The target is a DUF6985 domain-containing protein from Bacillota, possibly just one domain of it, and the binder is a 67-residue minibinder. Every structure here is a computed model, and every binding outcome is a prediction drawn from those models.

Target sequence: MNKQKIKIWGRSFDLPVMIKEYDNNGATDVQKDACSKMGDGSILWDSSKDGVEKYIIKNGLKENGIKEVDNIFKYVMPKSIYIPQTSKRTVGILCDYKFDKEHGLAIVFENEKYKKVGLEDIII

Starting design: DEEFFDEVLEEEESGGFTEKQKKDLKSFVKFFKNQFKKNSSPEERKEILDMFKSNFKRLIRIFRRKQ

Predicted structure:
Amino acid sequence: MNKQKIKIWGRSFDLPVMIKEYDNNGATDVQKDACSKMGDGSILWDSSKDGVEKYIIKNGLKENGIKEVDNIFKYVMPKSIYIPQTSKRTVGILCDYKFDKEHGLAIVFENEKYKKVGLEDIII
Amino acid sequence: DEEFFDEVLEEEESGGFTEKQKKDLKSFVKFFKNQFKKNSSPEERKEILDMFKSNFKRLIRIFRRKQ
Repeated sequence: MNKQKIKIWGRSFDLPVMIKEYDNNGATDVQKDACSKMGDGSILWDSSKDGVEKYIIKNGLKENGIKEVDNIFKYVMPKSIYIPQTSKRTVGILCDYKFDKEHGLAIVFENEKYKKVGLEDIII
Repeated sequence: DEEFFDEVLEEEESGGFTEKQKKDLKSFVKFFKNQFKKNSSPEERKEILDMFKSNFKRLIRIFRRKQ
């Protein structure tokens, strides 16, 4: 199974890549391009940090008086990469999420820029 | 075994999903089935099956929540 090495928030992962395919034609040119542009871009992955921390605080920590994230991996653990079949180059990092282990969390990047974070239904 | 992927798909397709959801389930199963076919190593095949089971279960939960 194809895996992509990424460095995110100071930590390295070797994540399996799941590609959404509807027909016998395999990955689209847009999906292939999204894969090729992932590269060693730790800058890309790290650009999500503020957004993910704000999400965790708002949706999991604020009720307990916590306004700061000391270790993001305590709440969010990258597990796989998902490439949807879309018109724009889209990459999702699918994560285990402390506050919703059943649905998980997705960090969405579009055209090599951080776009949004939420439960996995935002990209699946 | 490749038959496993088809059996799992058949079982879940009867679950009252929309036509788009059924298409997405078929696409997901087809991806992992193709990965399984491409890799003859028992170790790689086990990894593919484990990935499939974990991610398919989560996909089903997401689709059921959207109903």

The binder meets the target with its second and third helices. On helix 2, F31 and F32 lie against the target's M1 and M18, while K23, D24, S27 and K30 meet the target loop running from K20 to N24. On helix 3, M51 and N55 also reach the target's M18, and E47 pairs with its K3. Further along, R58, R61, I62, R65 and K66 face a largely acidic area that includes the target's D96, E102, E120 and D121. Each mutant is made from the running best, initially this design, and compared with it.

How would you describe the impact on binding of Q35N, which shortens a helix 2 glutamine that only grazes the target's M1 and N2?

Negligible, the prediction says. The asparagine rests against M1, while the binder's S27 and F31 lose packing with the target's Y22 and I19. These small shifts may cancel out, and Q35 stays.

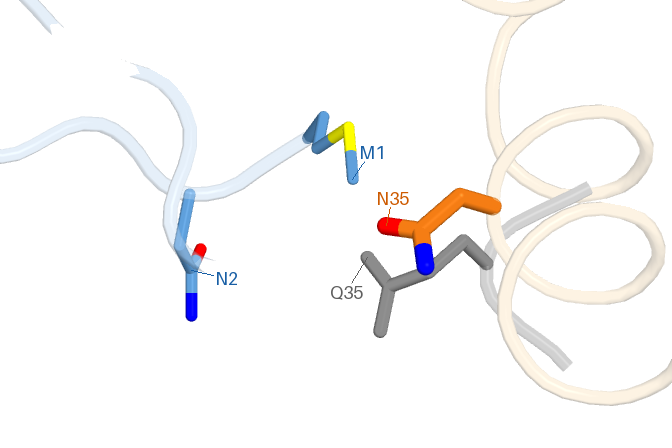
Q35N beside the target's M1 and N2, with the old side chain in gray, the new one in orange and target residues in blue. The close-ups each come from a single predicted structure, whose polar contacts are dashed; the discussion ignores those that don't recur across predictions.

On helix 3, R65 leans on the target's H103 and forms a salt bridge with its D121. Is R65K an upgrade or a downgrade?

Neither; it is predicted to be a sideways move, and R65 remains. Lysine keeps the H103 contact but gives up the salt bridge, which suggests that this ion pair contributes little.

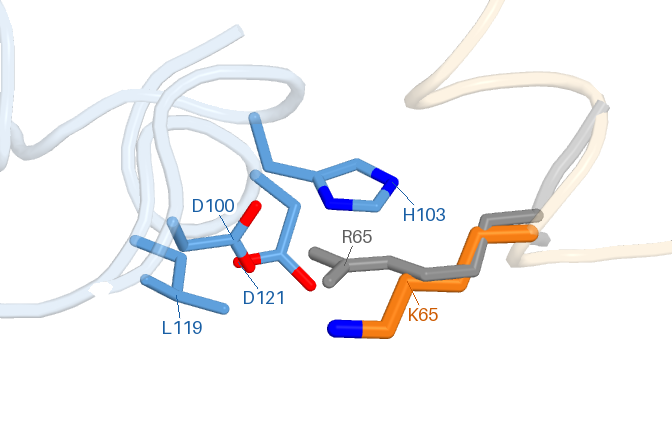
R65K with the target's D100, H103, L119 and D121.

How does K23P+F31I look for binding, given that K23 lies against the target's Y22 and F31 covers its M1, M18 and I19?

Poor; predicted binding deteriorates, and the pair is dropped. The model cannot place this mutant reliably. Proline may disrupt helix 2, and isoleucine offers less nonpolar surface than phenylalanine, but their effects cannot be separated.

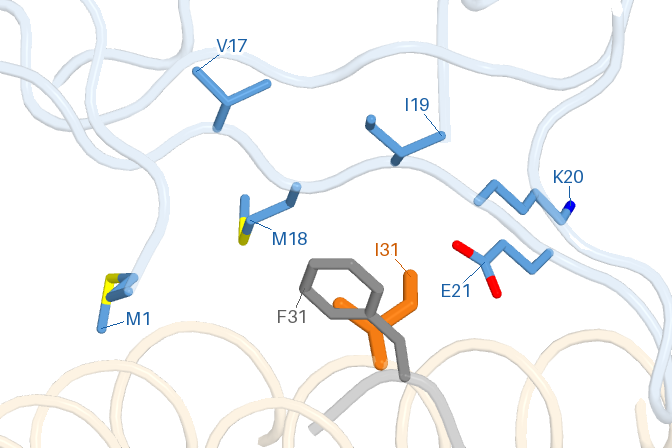
F31I with the target's M1 and residues V17 through E21.

R58 forms salt bridges with the target's D96 and E120 and hydrogen-bonds to its K101 backbone, while I62 sits against its E120 and D121. Should I prioritize R58Q+I62H?

No; expected binding falls sharply, and no dependable bound arrangement emerges. Removing a positive charge from this acidic area is a plausible cause, though replacing isoleucine with a polar ring could matter as much.

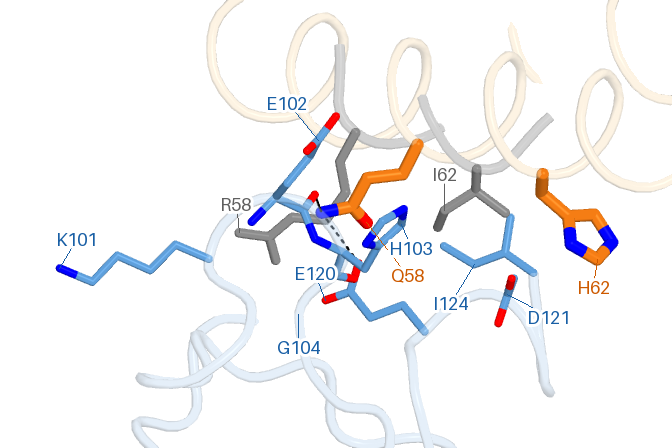
R58Q+I62H among the target's K101 through G104, E120, D121 and I124.

Is there any binding benefit from F32L, at a helix 2 position that touches the target's M1 and M18?

None; it is a predicted liability, so F32 stays. The mutant's placement is uncertain, leaving no contacts to interpret. Leucine is still hydrophobic, but its shorter, branched shape may fit the two methionines less well.

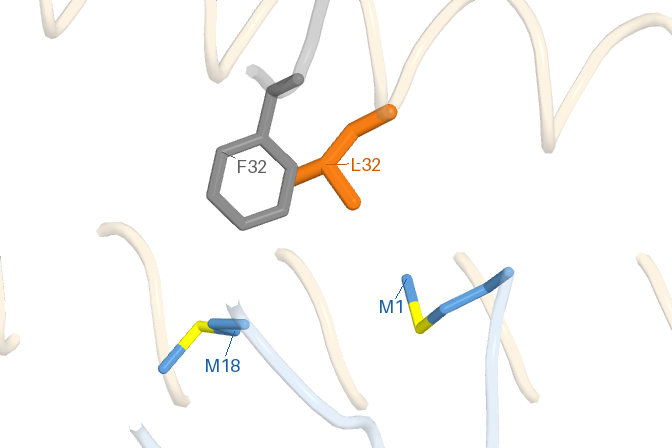
F32L next to the target's M1 and M18.

M51, on helix 3, nestles against the target's M1, P16 and M18. What impact does M51L have?

A positive one, by prediction, and this mutant becomes the running best. Leucine touches the same residues, while the binder's R58 loses packing with the target's H103 and E120. The contacts do not explain the gain. Leucine may fill this nonpolar spot with less flexibility to lose on binding.

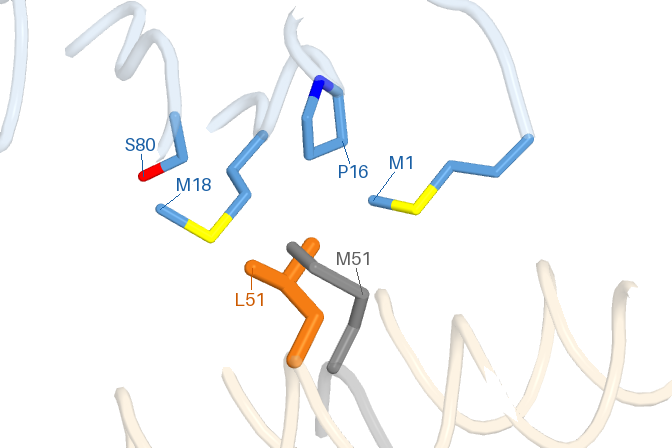
M51L with the target's M1, P16, M18 and S80.

With L51 in place, Q35 still only brushes the target's M1 and N2. Is Q35N an upgrade or a downgrade in this setting?

Again it is a sideways move in the models, and it is not kept. Asparagine settles on M1, and the binder's R58 regains contact with the target's H103. Either amide seems to serve here.

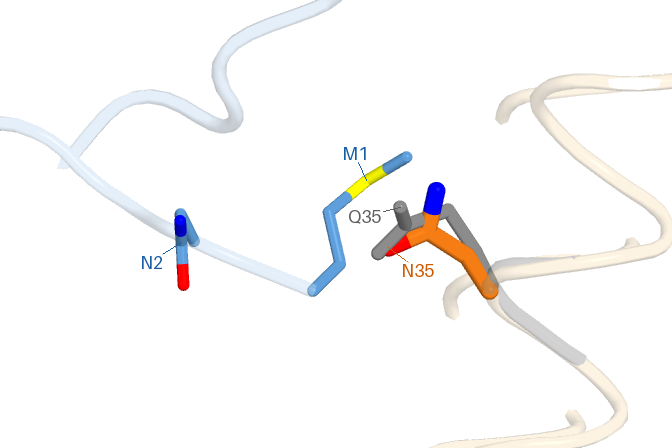
Q35N in the L51 design, near the target's M1 and N2.

How does I62E look, replacing the helix 3 isoleucine that lies against the target's E120 and D121?

Very poor; computed binding deteriorates greatly, and I62 is retained. The glutamate touches the target's H103 and D121, which puts its negative charge close to that of D121. Repulsion and the loss of a nonpolar side chain probably both contribute.

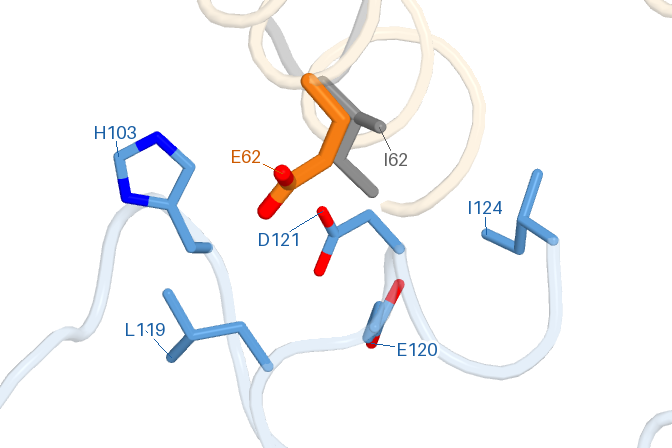
I62E with the target's H103, L119, E120, D121 and I124.

In the running best, K66 near the end of helix 3 makes only glancing contact with the target's D121 and I124. Should I prioritize K66R?

Yes; predicted binding rises, and the substitution is carried forward. Arginine hydrogen-bonds to the backbone of both residues, and the binder's R65 recovers its salt bridge with D121. Arginine's broad guanidinium group can probably span backbone oxygens that lysine's single amino group cannot reach together.

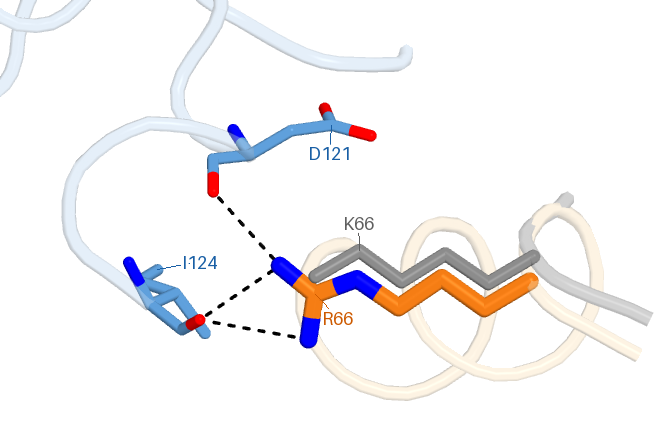
K66R beside the target's D121 and I124.

Is there any benefit from I62R, where the isoleucine now contacts the target's E120, D121 and I124?

None; the models make it a severe liability, and it is discarded. Arginine keeps those contacts and even adds a salt bridge with E120, but the binder's R66 loses its hydrogen bond to I124. Since both charges fare badly here, the position seems to need compact nonpolar packing despite its acidic surroundings.

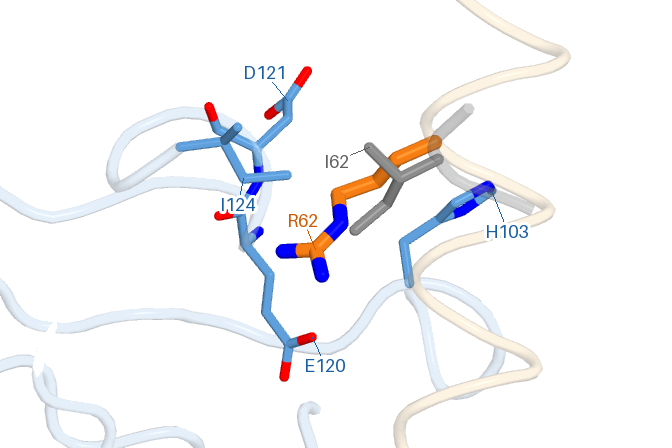
I62R with the target's H103, E120, D121 and I124.

On helix 2, K23 rests on the target's Y22, while D24 hydrogen-bonds to that tyrosine and forms a salt bridge with the target's K20. How would you describe the impact of K23L+D24T?

Negative, according to the prediction, so neither is adopted. Leucine still lies on Y22, and threonine hydrogen-bonds to the target's K20, but the salt bridge and the bond to Y22 disappear. The binder's S27 and R65 also lose polar contacts. Losing the aspartate may be responsible, though this pair cannot establish that.

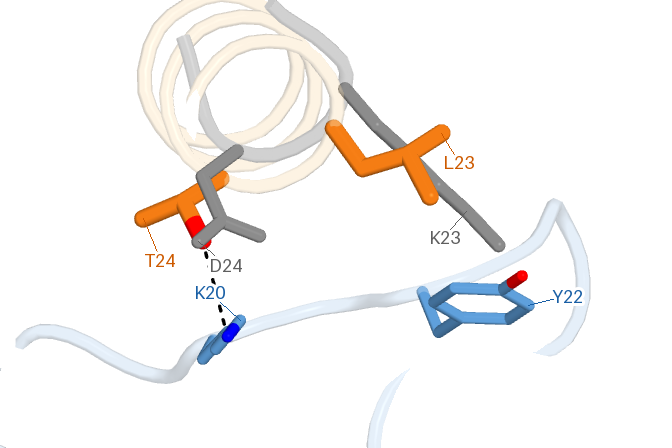
K23L+D24T with the target's K20 and Y22.

Is D24N alone an upgrade or a downgrade, given the aspartate's links to the target's K20 and Y22?

A large predicted downgrade, and D24 stays. Asparagine hydrogen-bonds to the target's K20 but loses the salt bridge and the Y22 bond, and the binder's R66 lets go of the target's I124. The two side chains are nearly the same shape, so the negative charge is probably what matters.

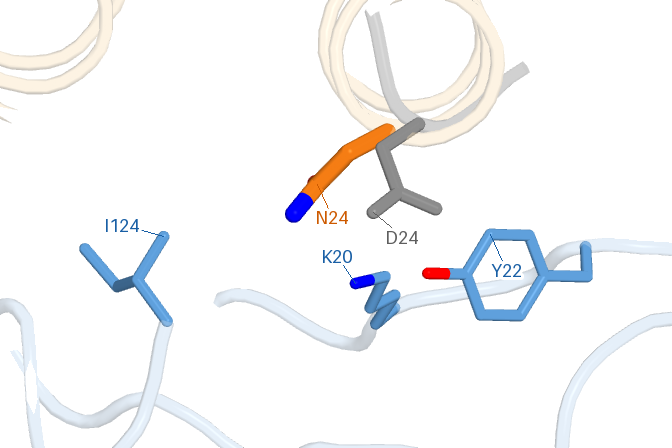
D24N with the target's K20, Y22 and I124.

How does F32V look, putting valine where phenylalanine meets the target's M1 and M18?

Very poor; expected binding drops steeply, and the mutant is set aside without a trustworthy model of the complex. Valine is shorter than leucine and less suited to a helix, either of which could explain the larger loss.

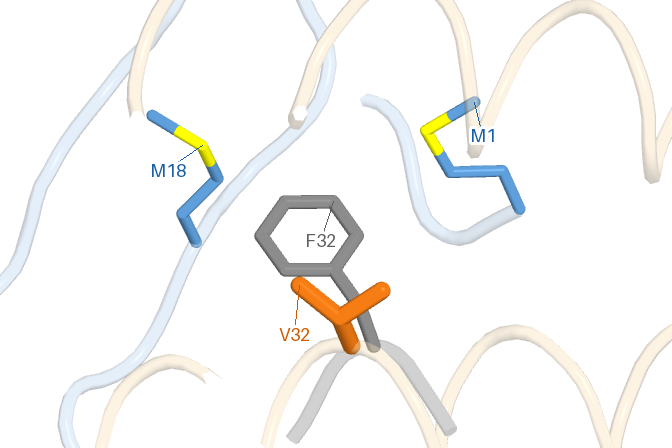
F32V near the target's M1 and M18.

S14 lies in a binder loop with no lasting target contact, while F32 sits against the target's M1 and M18. Should I prioritize S14K+F32G?

No; predicted binding falls a long way, and the binder finds no convincing placement. Glycine removes the side chain and tends to loosen helices, consistent with the losses from leucine and valine, but S14K may also play a part.

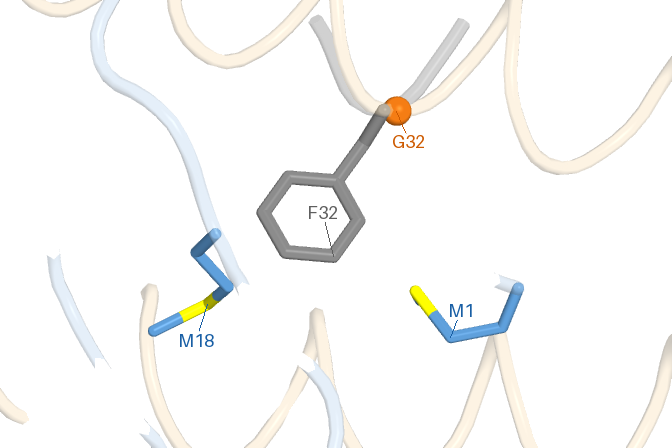
F32G with the target's M1 and M18.

Is there any binding benefit from L51F, which enlarges the side chain touching the target's M1, P16 and M18?

None; it is a major liability in the models, so L51 remains. The ring keeps M1 and P16 but loses M18, and the binder's I48 separates from M1. A spot that accepts methionine and leucine may be too tight for a rigid aromatic ring.

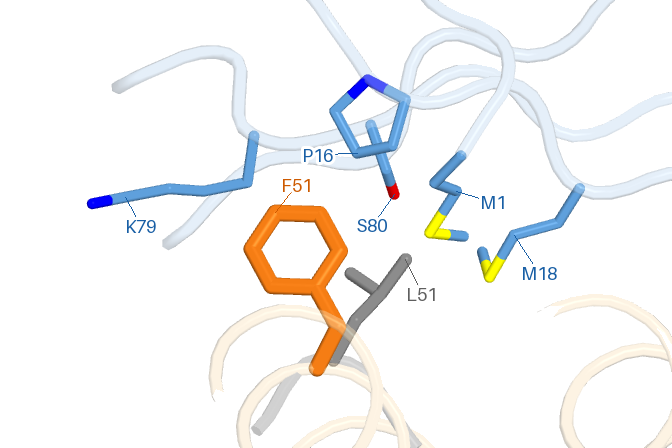
L51F with the target's M1, P16, M18, K79 and S80.

F32 contacts the target's M1 and M18, and R61 on helix 3 leans on its E102. What is the impact of F32M+R61A?

Positive, the models suggest, and both join the running best. Methionine and alanine keep their predecessors' partners, and the binder's R58 gains a hydrogen bond to the target's C95 backbone. Long, flexible methionine may reach where leucine and valine cannot, and alanine favors a helix. Neither is tested alone, so the gain belongs to the pair.

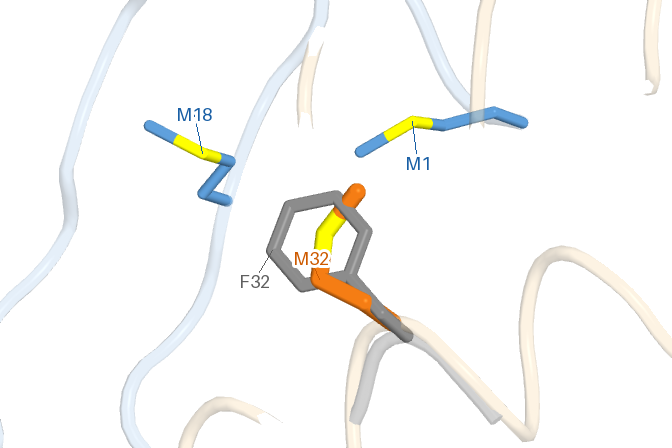
F32M beside the target's M1 and M18.

R65 now touches and hydrogen-bonds to the target's H103 while pairing with its D121. Is R65E an upgrade or a downgrade?

Neither, with computed binding about level, and R65 stays. Glutamate keeps both interactions with H103 but loses the salt bridge, and the binder's I62 and S27 shed some packing. As with lysine, the result suggests that the bridge to D121 is dispensable.

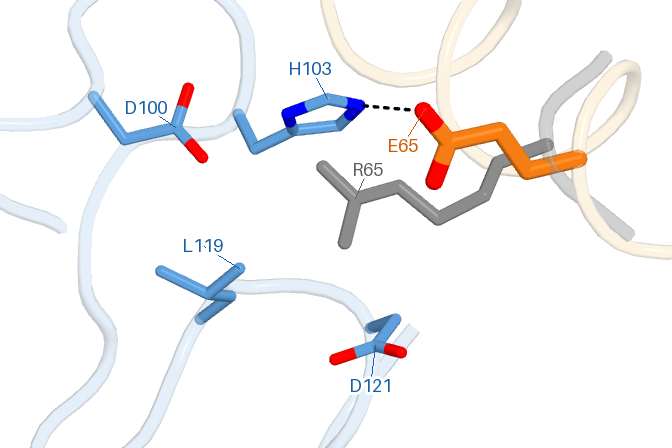
R65E with the target's D100, H103, L119 and D121.

How does N34R+N55H look, when N34 on helix 2 has no steady partner on the target and N55 on helix 3 touches its M18?

Promising: predicted binding improves, and both are carried forward. R34 forms a salt bridge with the target's E21, and H55 lies against M18. Some contacts lapse, including the binder's M32 with M18 and its R58 with the C95 backbone. The new ion pair or histidine's broader face could supply the gain, but neither is isolated.

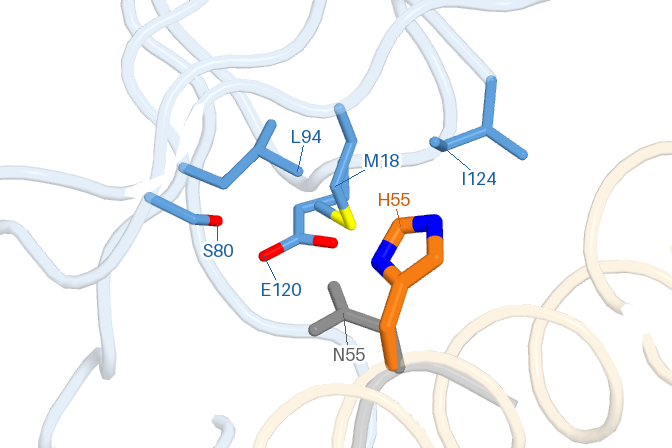
N55H with the target's M18, S80, L94, E120 and I124.

The binder's own K20, on helix 2, only skims the target's Y22. Should I prioritize K20Q?

There is no particular reason to; expected binding is about unchanged, and the lysine stays. Glutamine adds a hydrogen bond to Y22, but a bond at the edge of the interface may do little more than replace one with water.

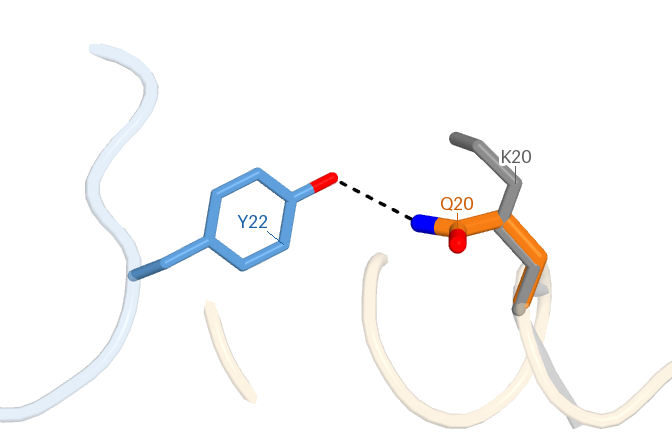
The binder's K20Q next to the target's Y22.

The best design overall carries F32M+N34R+M51L+N55H+R61A+K66R. It is predicted to bind far better than the starting design, and its interface is modeled with confidence.

Final design: DEEFFDEVLEEEESGGFTEKQKKDLKSFVKFMKRQFKKNSSPEERKEILDLFKSHFKRLIAIFRRRQ

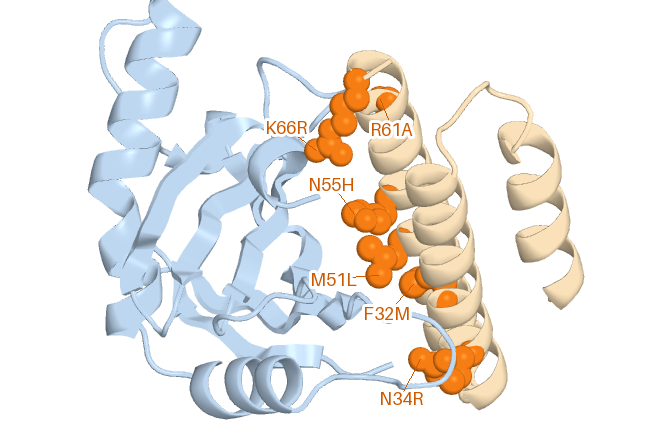
The whole final complex, with the target in pale blue, the binder in pale orange and the side chains that differ from the start as orange spheres.

The predictions favor a binder that covers the target's M1, P16 and M18 with well-fitted hydrophobic side chains. Binder position 51 does best with leucine and poorly with phenylalanine. Position 32 appears to need reach, from phenylalanine or methionine, so leucine, valine and glycine are best avoided. F31 and H55 also lie on this patch, although neither position is varied alone.

Around that patch, the models favor aspartate at binder position 24, facing the target's K20 and Y22, over a neutral replacement. Position 62 prefers isoleucine to either charged residue tried, and position 66 favors an arginine that reaches the target's backbone at D121 and I124. R58, between the target's D96 and E120, and R34, opposite its E21, look worth keeping, though the evidence for each comes from paired substitutions. Positions 20, 35 and 65 tolerate the changes tried. An added hydrogen bond or salt bridge does not by itself improve predicted binding, so the safer course is to preserve the nonpolar fit and the charge on D24.